# Substitutions in a minibinder against a DUF2442 domain-containing protein

The target was a DUF2442 domain-containing protein.

Target sequence: MTPRVKAILPTLPSSLTIDWADGRRSTANLTGWIATGGELLAPLRSAGIWETAKVTDYGASVEWEGDDLAIDSYHLYQIAEDQRDFDVDDLRKWQEDIGLSNNEAADFLGVTLRTWNNYRAGTPVSHAVKMLLRASQRDPLLLHAHFRPRRPGRPRHAA

Starting binder sequence: MSEEEKKRIEREKIEKRLRELFEILEKWIKKLKNSPGQSDMYKYYITVTIRKIKFAIEALEEL

In silico complex, binder last:
Amino acid sequence: MTPRVKAILPTLPSSLTIDWADGRRSTANLTGWIATGGELLAPLRSAGIWETAKVTDYGASVEWEGDDLAIDSYHLYQIAEDQRDFDVDDLRKWQEDIGLSNNEAADFLGVTLRTWNNYRAGTPVSHAVKMLLRASQRDPLLLHAHFRPRRPGRPRHAA
Amino acid sequence: MSEEEKKRIEREKIEKRLRELFEILEKWIKKLKNSPGQSDMYKYYITVTIRKIKFAIEALEEL
């Protein structure tokens, strides 16, 4: 189901606070979207235009004053989710869903076992590790290409 | 204003928006046909427009 926007509050720089129809609240910084949109999205760099943001199409989009200045609710949701912190509960679920041991998870992410254990204990993941975790959730080919099972000596959980 | 009159006005507003969205959908389909080098972008905008139509239909159902 495509997420439906209930309300938004534009803030600077280039950010939105989003109330979703299901009661959740998110934030999204849209600087990257605007920059990659080139001349088409350049007017959104103006604070005056940014502040005109409103929910349109019964929650399917957010629009600004101007020609074709809009982002759909699905795109907005994906940016907000990608930017959300990857916390300990997210790590545990990620590890359990795939069935990786701690050594295998560290190997896949390219970090030491000590660093992985620190993440499991609550140390915030690095930016690069967060991006890799998010990408691996969206693209199973990353695991197909890079997962290396460890030798027997400790049972590995199935998914 | 009566509840029935409010619902009639809102229905007319949604129906007008649906007609606009179908025109927008036709625009993106035409652009897709004429610009094969940009096909992924136009397919994306077609998908977005279809979602807007779906949400407008859902708004009609809630009246």

All structures and binding outcomes described here were predicted computationally, and none was measured in an assay.

## Phe55Thr

The complex with the Phe55Thr mutant was predicted to be about as tight as that with the starting design, which was retained. In the binder's second helix, Phe55 lay against target Thr2, Pro3, Arg4, Tyr58, Gly59 and Ala60. Threonine kept only Arg4, Tyr58 and Ala60, suggesting that the ring's wider reach was dispensable.

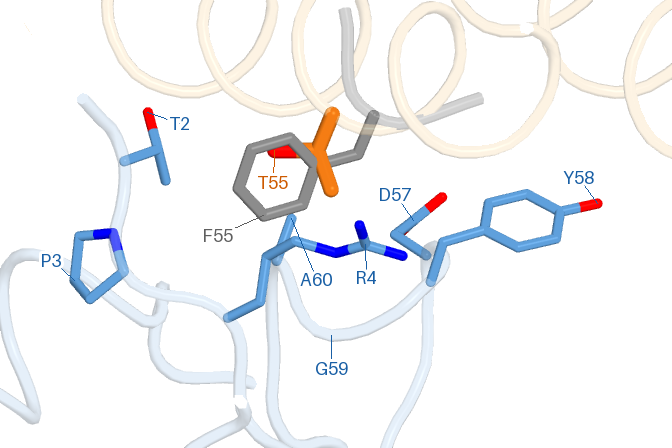
Phe55Thr, with the old side chain gray, the new one orange and target residues, including Arg4, Tyr58 and Ala60, blue. The close-ups each come from a single predicted structure, whose polar contacts are dashed; the discussion ignores those that don't recur across predictions.

## Phe55Trp

Predicted binding dropped with Phe55Trp, and the starting design was kept. The mutant could not be placed reliably on the target, so its contacts were unknown. The indole may have been too bulky for the space phenylalanine occupied.

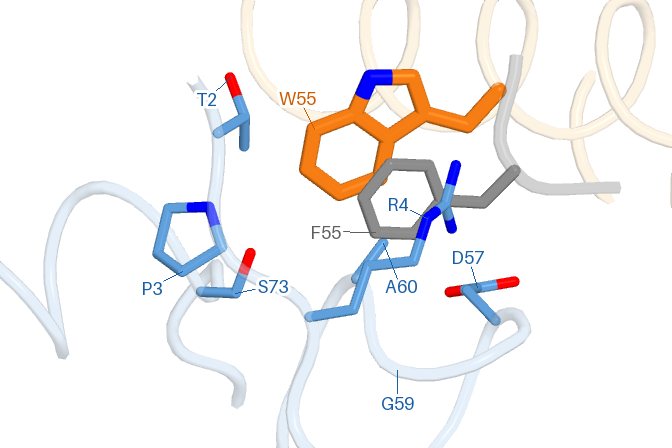
Phe55Trp near target Thr2, Pro3, Arg4 and Ala60.

## Lys52Arg

By the model's reckoning, Lys52Arg gave a weaker binder than the starting design, and it was discarded. Lys52, in the binder's second helix, had formed a salt bridge with target Asp57. Arginine preserved the charge but yielded no dependable bound structure, hinting that side-chain shape also mattered here.

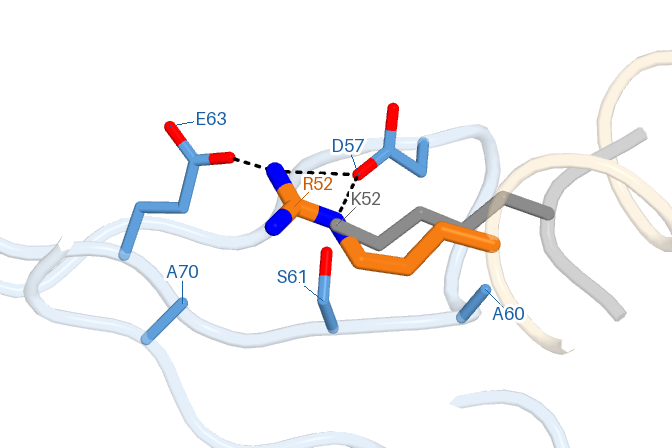
Lys52Arg near target Asp57, Ser61 and Glu63.

## Arg51Thr

The Arg51Thr complex was modelled as tighter than the starting one, making this mutant the best design so far. Binder Arg51 had touched target Thr2 and Tyr74 and formed a salt bridge with Asp72, whereas threonine rested against Ala60, Asp72 and Tyr74. Elsewhere, binder Trp28 and Tyr45 gained contact with target Asp68, and binder Lys54 hydrogen-bonded to target Tyr74. The shorter side chain may have let the helices settle more favorably, outweighing the lost salt bridge.

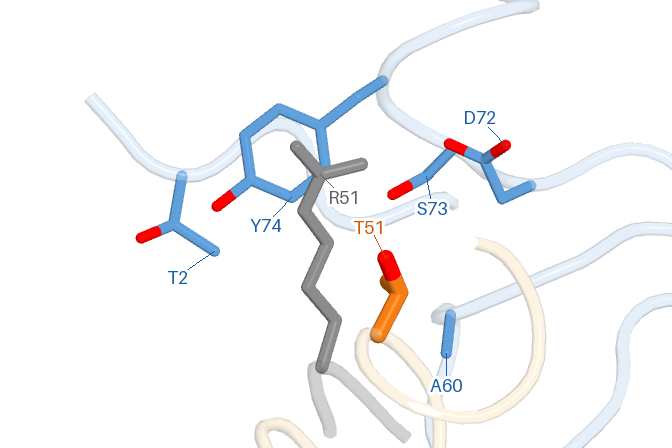
Arg51Thr near target Ala60, Asp72 and Tyr74.

## Phe55His

Computed binding fell sharply when Phe55His was added to the Arg51Thr design, so phenylalanine stayed. No trustworthy arrangement of the complex emerged. A polar imidazole may have been a poor replacement for a hydrophobic ring lying against target Pro3, Tyr58 and Ala60.

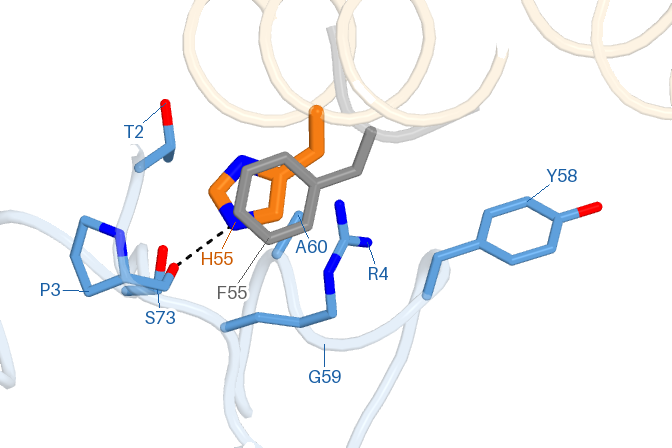
Phe55His near target Pro3, Arg4, Tyr58 and Ala60.

## Phe55Val

The model rated Phe55Val a stronger binder than the best design so far, and it was carried forward. Valine kept contact with target Thr2, Arg4, Tyr58 and Ala60, giving up Pro3 and Gly59. Binder Thr51 gained a hydrogen bond to target Asp72, and binder Glu58 bonded to the backbone and side chain of target Thr2. Binder Lys54 lost its bond to target Tyr74, and binder Ala59 its contact with target Tyr58. A compact hydrophobic residue apparently filled the site while letting its neighbors adjust.

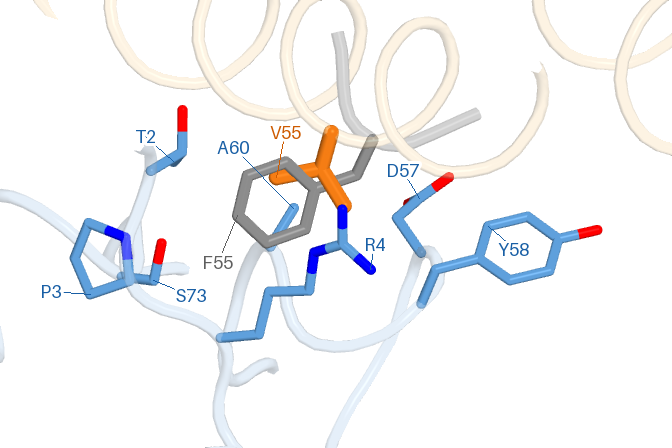
Phe55Val near target Thr2, Arg4, Tyr58 and Ala60.

## Val48Phe

With Val48Phe, the predicted complex was far looser than with the best design so far, and valine was retained. Binder Val48 sat against target Asp72, while phenylalanine also reached Ser61, Ala70 and Ile71. Binder Ala59 regained target Tyr58, but binder Tyr44 left target Trp33 and binder Thr51 lost its hydrogen bond to Asp72. Despite touching more of the target, the ring may have wedged the second helix out of position.

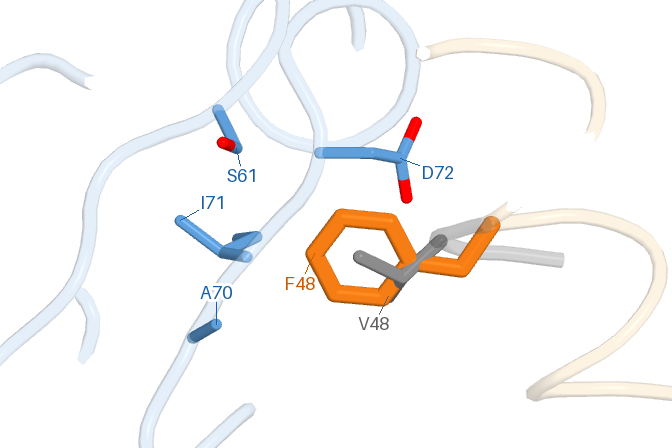
Val48Phe near target Ser61, Ala70, Ile71 and Asp72.

## Tyr44His

Predicted binding stayed about level with Tyr44His, leaving the best design so far unchanged. In the binder's second helix, histidine preserved tyrosine's hydrogen bond to the backbone of target Ala70 but lost contact with target Trp33. Either polar ring seemed adequate for that bond.

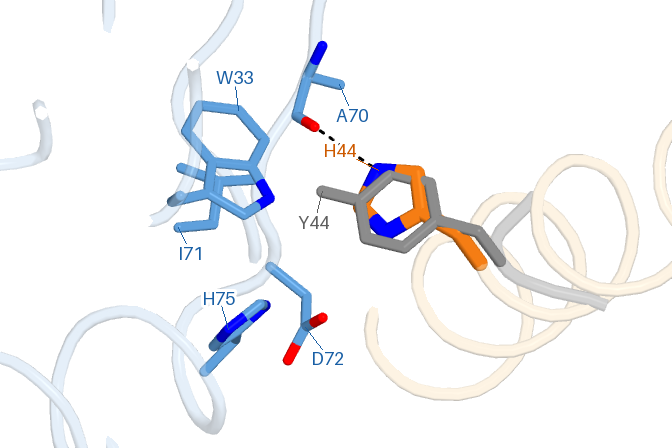
Tyr44His near target Trp33 and Ala70.

## Ser39Ala

By the model's estimate, the Ser39Ala mutant bound about as well as the best design so far, and it was not adopted. Neither residue, early in the binder's second helix, touched the target consistently, which probably explained why the hydroxyl was expendable.

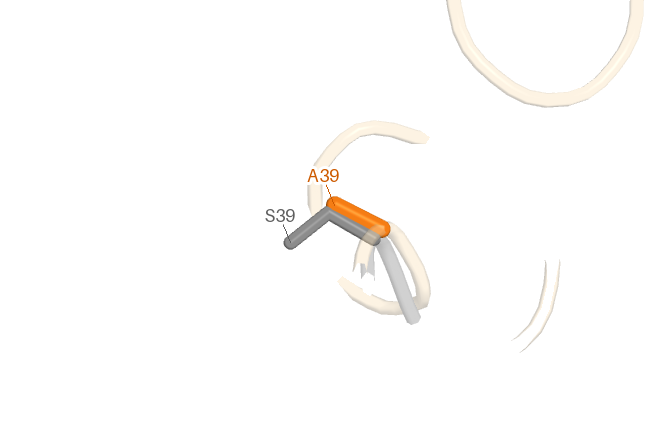
Ser39Ala, with no target residue close enough to be drawn.

## Ile14Val/Tyr44His/Tyr45Leu

The Ile14Val/Tyr44His/Tyr45Leu complex was predicted to be tighter than that of the best design so far, and all three substitutions were kept. In the binder's first helix, Val14 touched target Tyr58 as isoleucine had. Binder His44 maintained both the contact with target Trp33 and the bond to the Ala70 backbone. Binder Leu45 kept tyrosine's contact with target Asp68 but not with Leu40. These contacts did not explain the gain, and no single substitution could be credited.

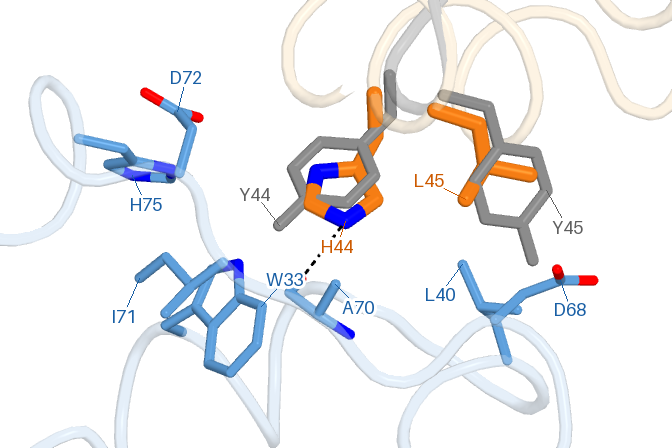
Tyr44His and Tyr45Leu near target Trp33, Leu40, Asp68 and Ala70.

## Lys52Met

Modelled binding dropped with Lys52Met relative to the best design so far, so lysine remained. Methionine still lay against target Asp57 and Ala60 but could not form lysine's salt bridges with Asp57 and Glu63. This acidic patch appeared to need a positive charge as well as packing.

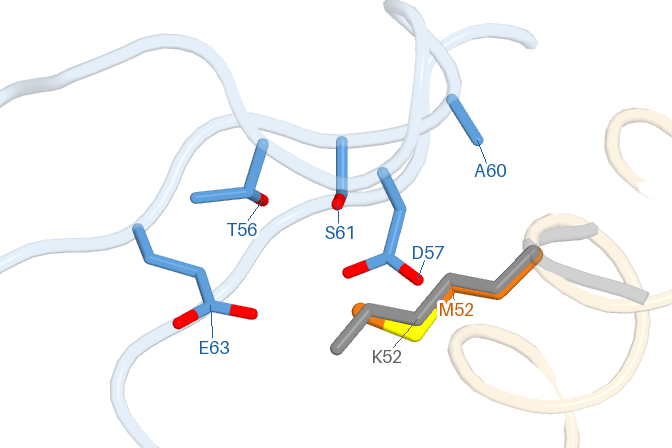
Lys52Met near target Asp57, Ala60 and Glu63.

## Leu45Ile

The model judged Leu45Ile a weaker binder than the best design so far, and it was set aside. Both isomers touched target Asp68, but with isoleucine, binder Trp28 lost its own contact with that residue. Branching closer to the backbone may have disturbed the local packing.

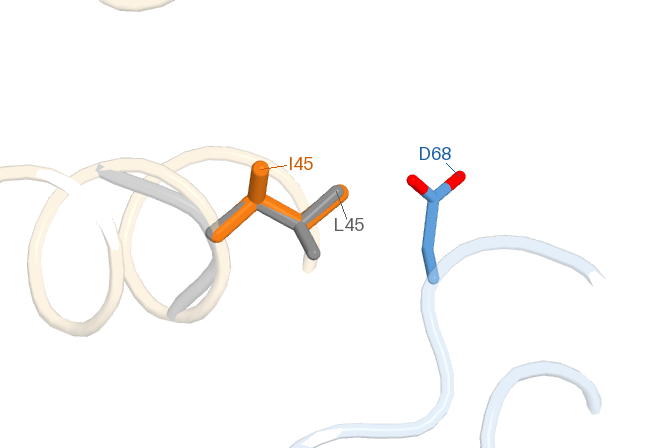
Leu45Ile beside target Asp68.

## Ala59Val

The Ala59Val complex was computed to be tighter, and this mutant replaced the best design so far. Near the end of the binder's second helix, alanine had only grazed target Arg4, whereas valine rested against target Tyr58. The added methyl groups probably buried more of that aromatic ring.

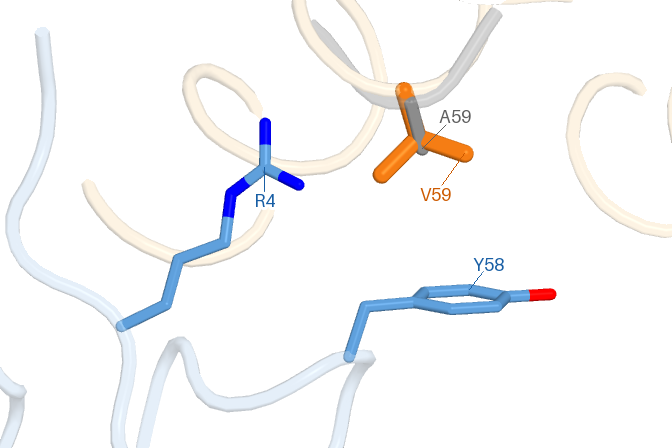
Ala59Val near target Arg4 and Tyr58.

## Glu23Pro

Given Glu23Pro, predicted binding stayed roughly level with the best design so far, which was retained. Neither residue at this position in the binder's first helix made lasting target contact. Proline can distort a helix, and hydrogen bonds from binder Glu10 to target Tyr58 and from binder Thr51 to target Asp72 disappeared, apparently at little cost.

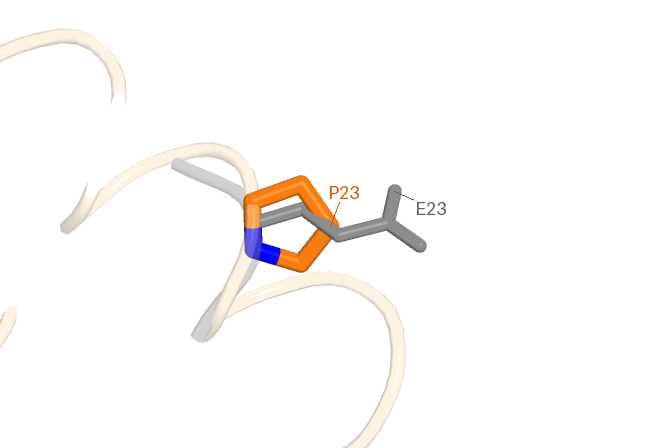
Glu23Pro, with no target residue near enough to be shown.

## Thr47Gly

In the model, Thr47Gly was about as good a binder as the best design so far, and it was not carried forward. Both residues, in the binder's second helix, merely brushed target Asp72, so removing the side chain probably sacrificed little.

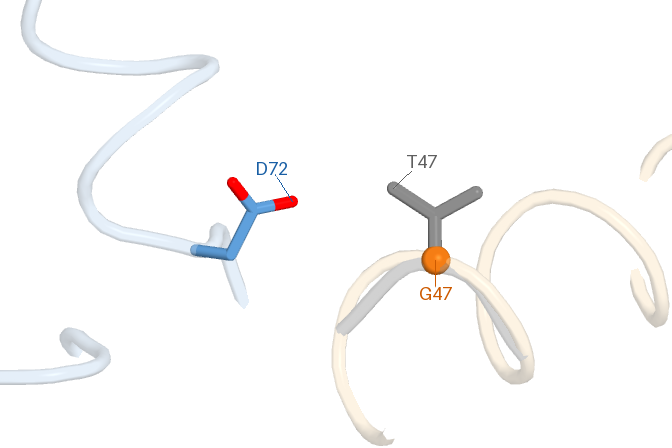
Thr47Gly beside target Asp72.

## Arg17Phe/Thr47Arg/Lys52Arg

The Arg17Phe/Thr47Arg/Lys52Arg complex was predicted to be looser than that of the best design so far, and the mutant was discarded. Binder Phe17 touched target Asp57 but lacked arginine's salt bridge to it. Binder Arg47 formed a salt bridge with target Asp72, touched His75 and hydrogen-bonded to Gln78. Binder Arg52 kept the bridges to target Asp57 and Glu63 and bonded to Ser61, but left Ala60. Binder Thr51 also left Ala60, while binder Leu45 reached target Leu40. The lost bridge and packing may have outweighed these gains. Lys52Arg had been unfavorable alone in the starting design, but its share here could not be separated.

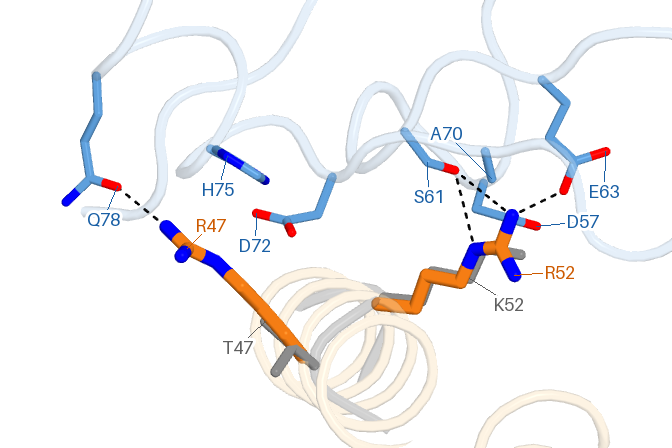
Lys52Arg and Thr47Arg near target Asp57, Glu63, Asp72, His75 and Gln78.

## Arg8Glu/Glu23Pro/Met41Ile

Computed binding was essentially unchanged by Arg8Glu/Glu23Pro/Met41Ile, and the best design so far stood. Binder positions 8 and 23 had no persistent target contact before or after, and binder Ile41 met target Leu40 as methionine had, a conservative hydrophobic exchange. The same hydrogen bonds were lost as with Glu23Pro alone.

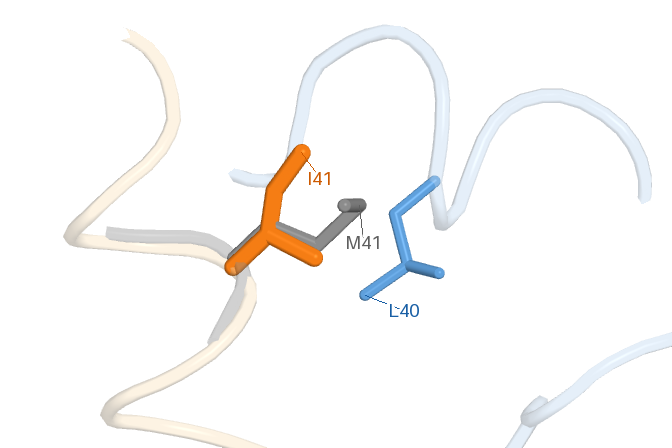
Met41Ile beside target Leu40.

## Ile14Val/Tyr44His/Tyr45Leu/Arg51Thr/Phe55Val/Ala59Val

The best design overall carried these six substitutions. It was predicted to bind far better than the starting design, with a confidently modelled interface.

Final binder sequence: MSEEEKKRIEREKVEKRLRELFEILEKWIKKLKNSPGQSDMYKHLITVTITKIKVAIEVLEEL

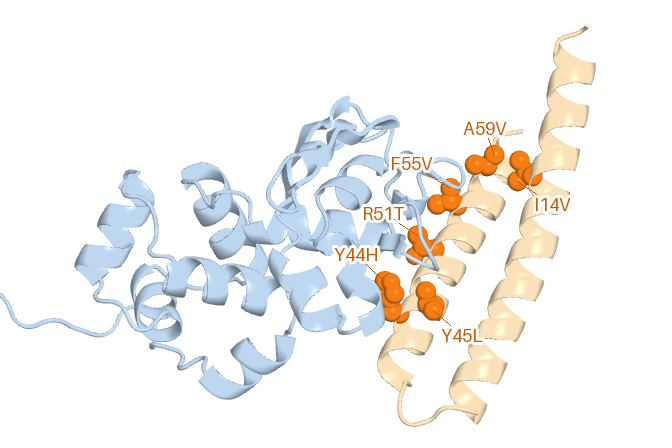
The final complex, with the target pale blue, the binder pale orange and side chains that differ from the start as orange spheres.

Against this target, the predictions favored compact side chains along the binder's second helix, which carried most of the interface. Binder Val48 lay on the target strand from Ala70 to Asp72, binder Thr51 met target Ala60 and Asp72, and binder Val55 sat among target Thr2, Arg4, Tyr58 and Ala60. Valines at binder positions 14 and 59 added hydrophobic packing around target Tyr58. Binder position 44 accepted either histidine or tyrosine for the hydrogen bond to the target backbone, and position 45 favored leucine over isoleucine beside target Asp68.

Complementary charges surrounded this packing. Lysine was preferred at binder position 52, facing target Asp57 and Glu63. Binder Arg17 also paired with target Asp57, and binder Glu58 and Glu62 with target Arg4, although none of these three was varied alone.

The predictions argued against phenylalanine at binder position 48, histidine or tryptophan at 55, and methionine or arginine at 52. On the whole, they favored a close fit of small residues, with the Lys52 salt bridges intact, over larger side chains that simply reached more of the target.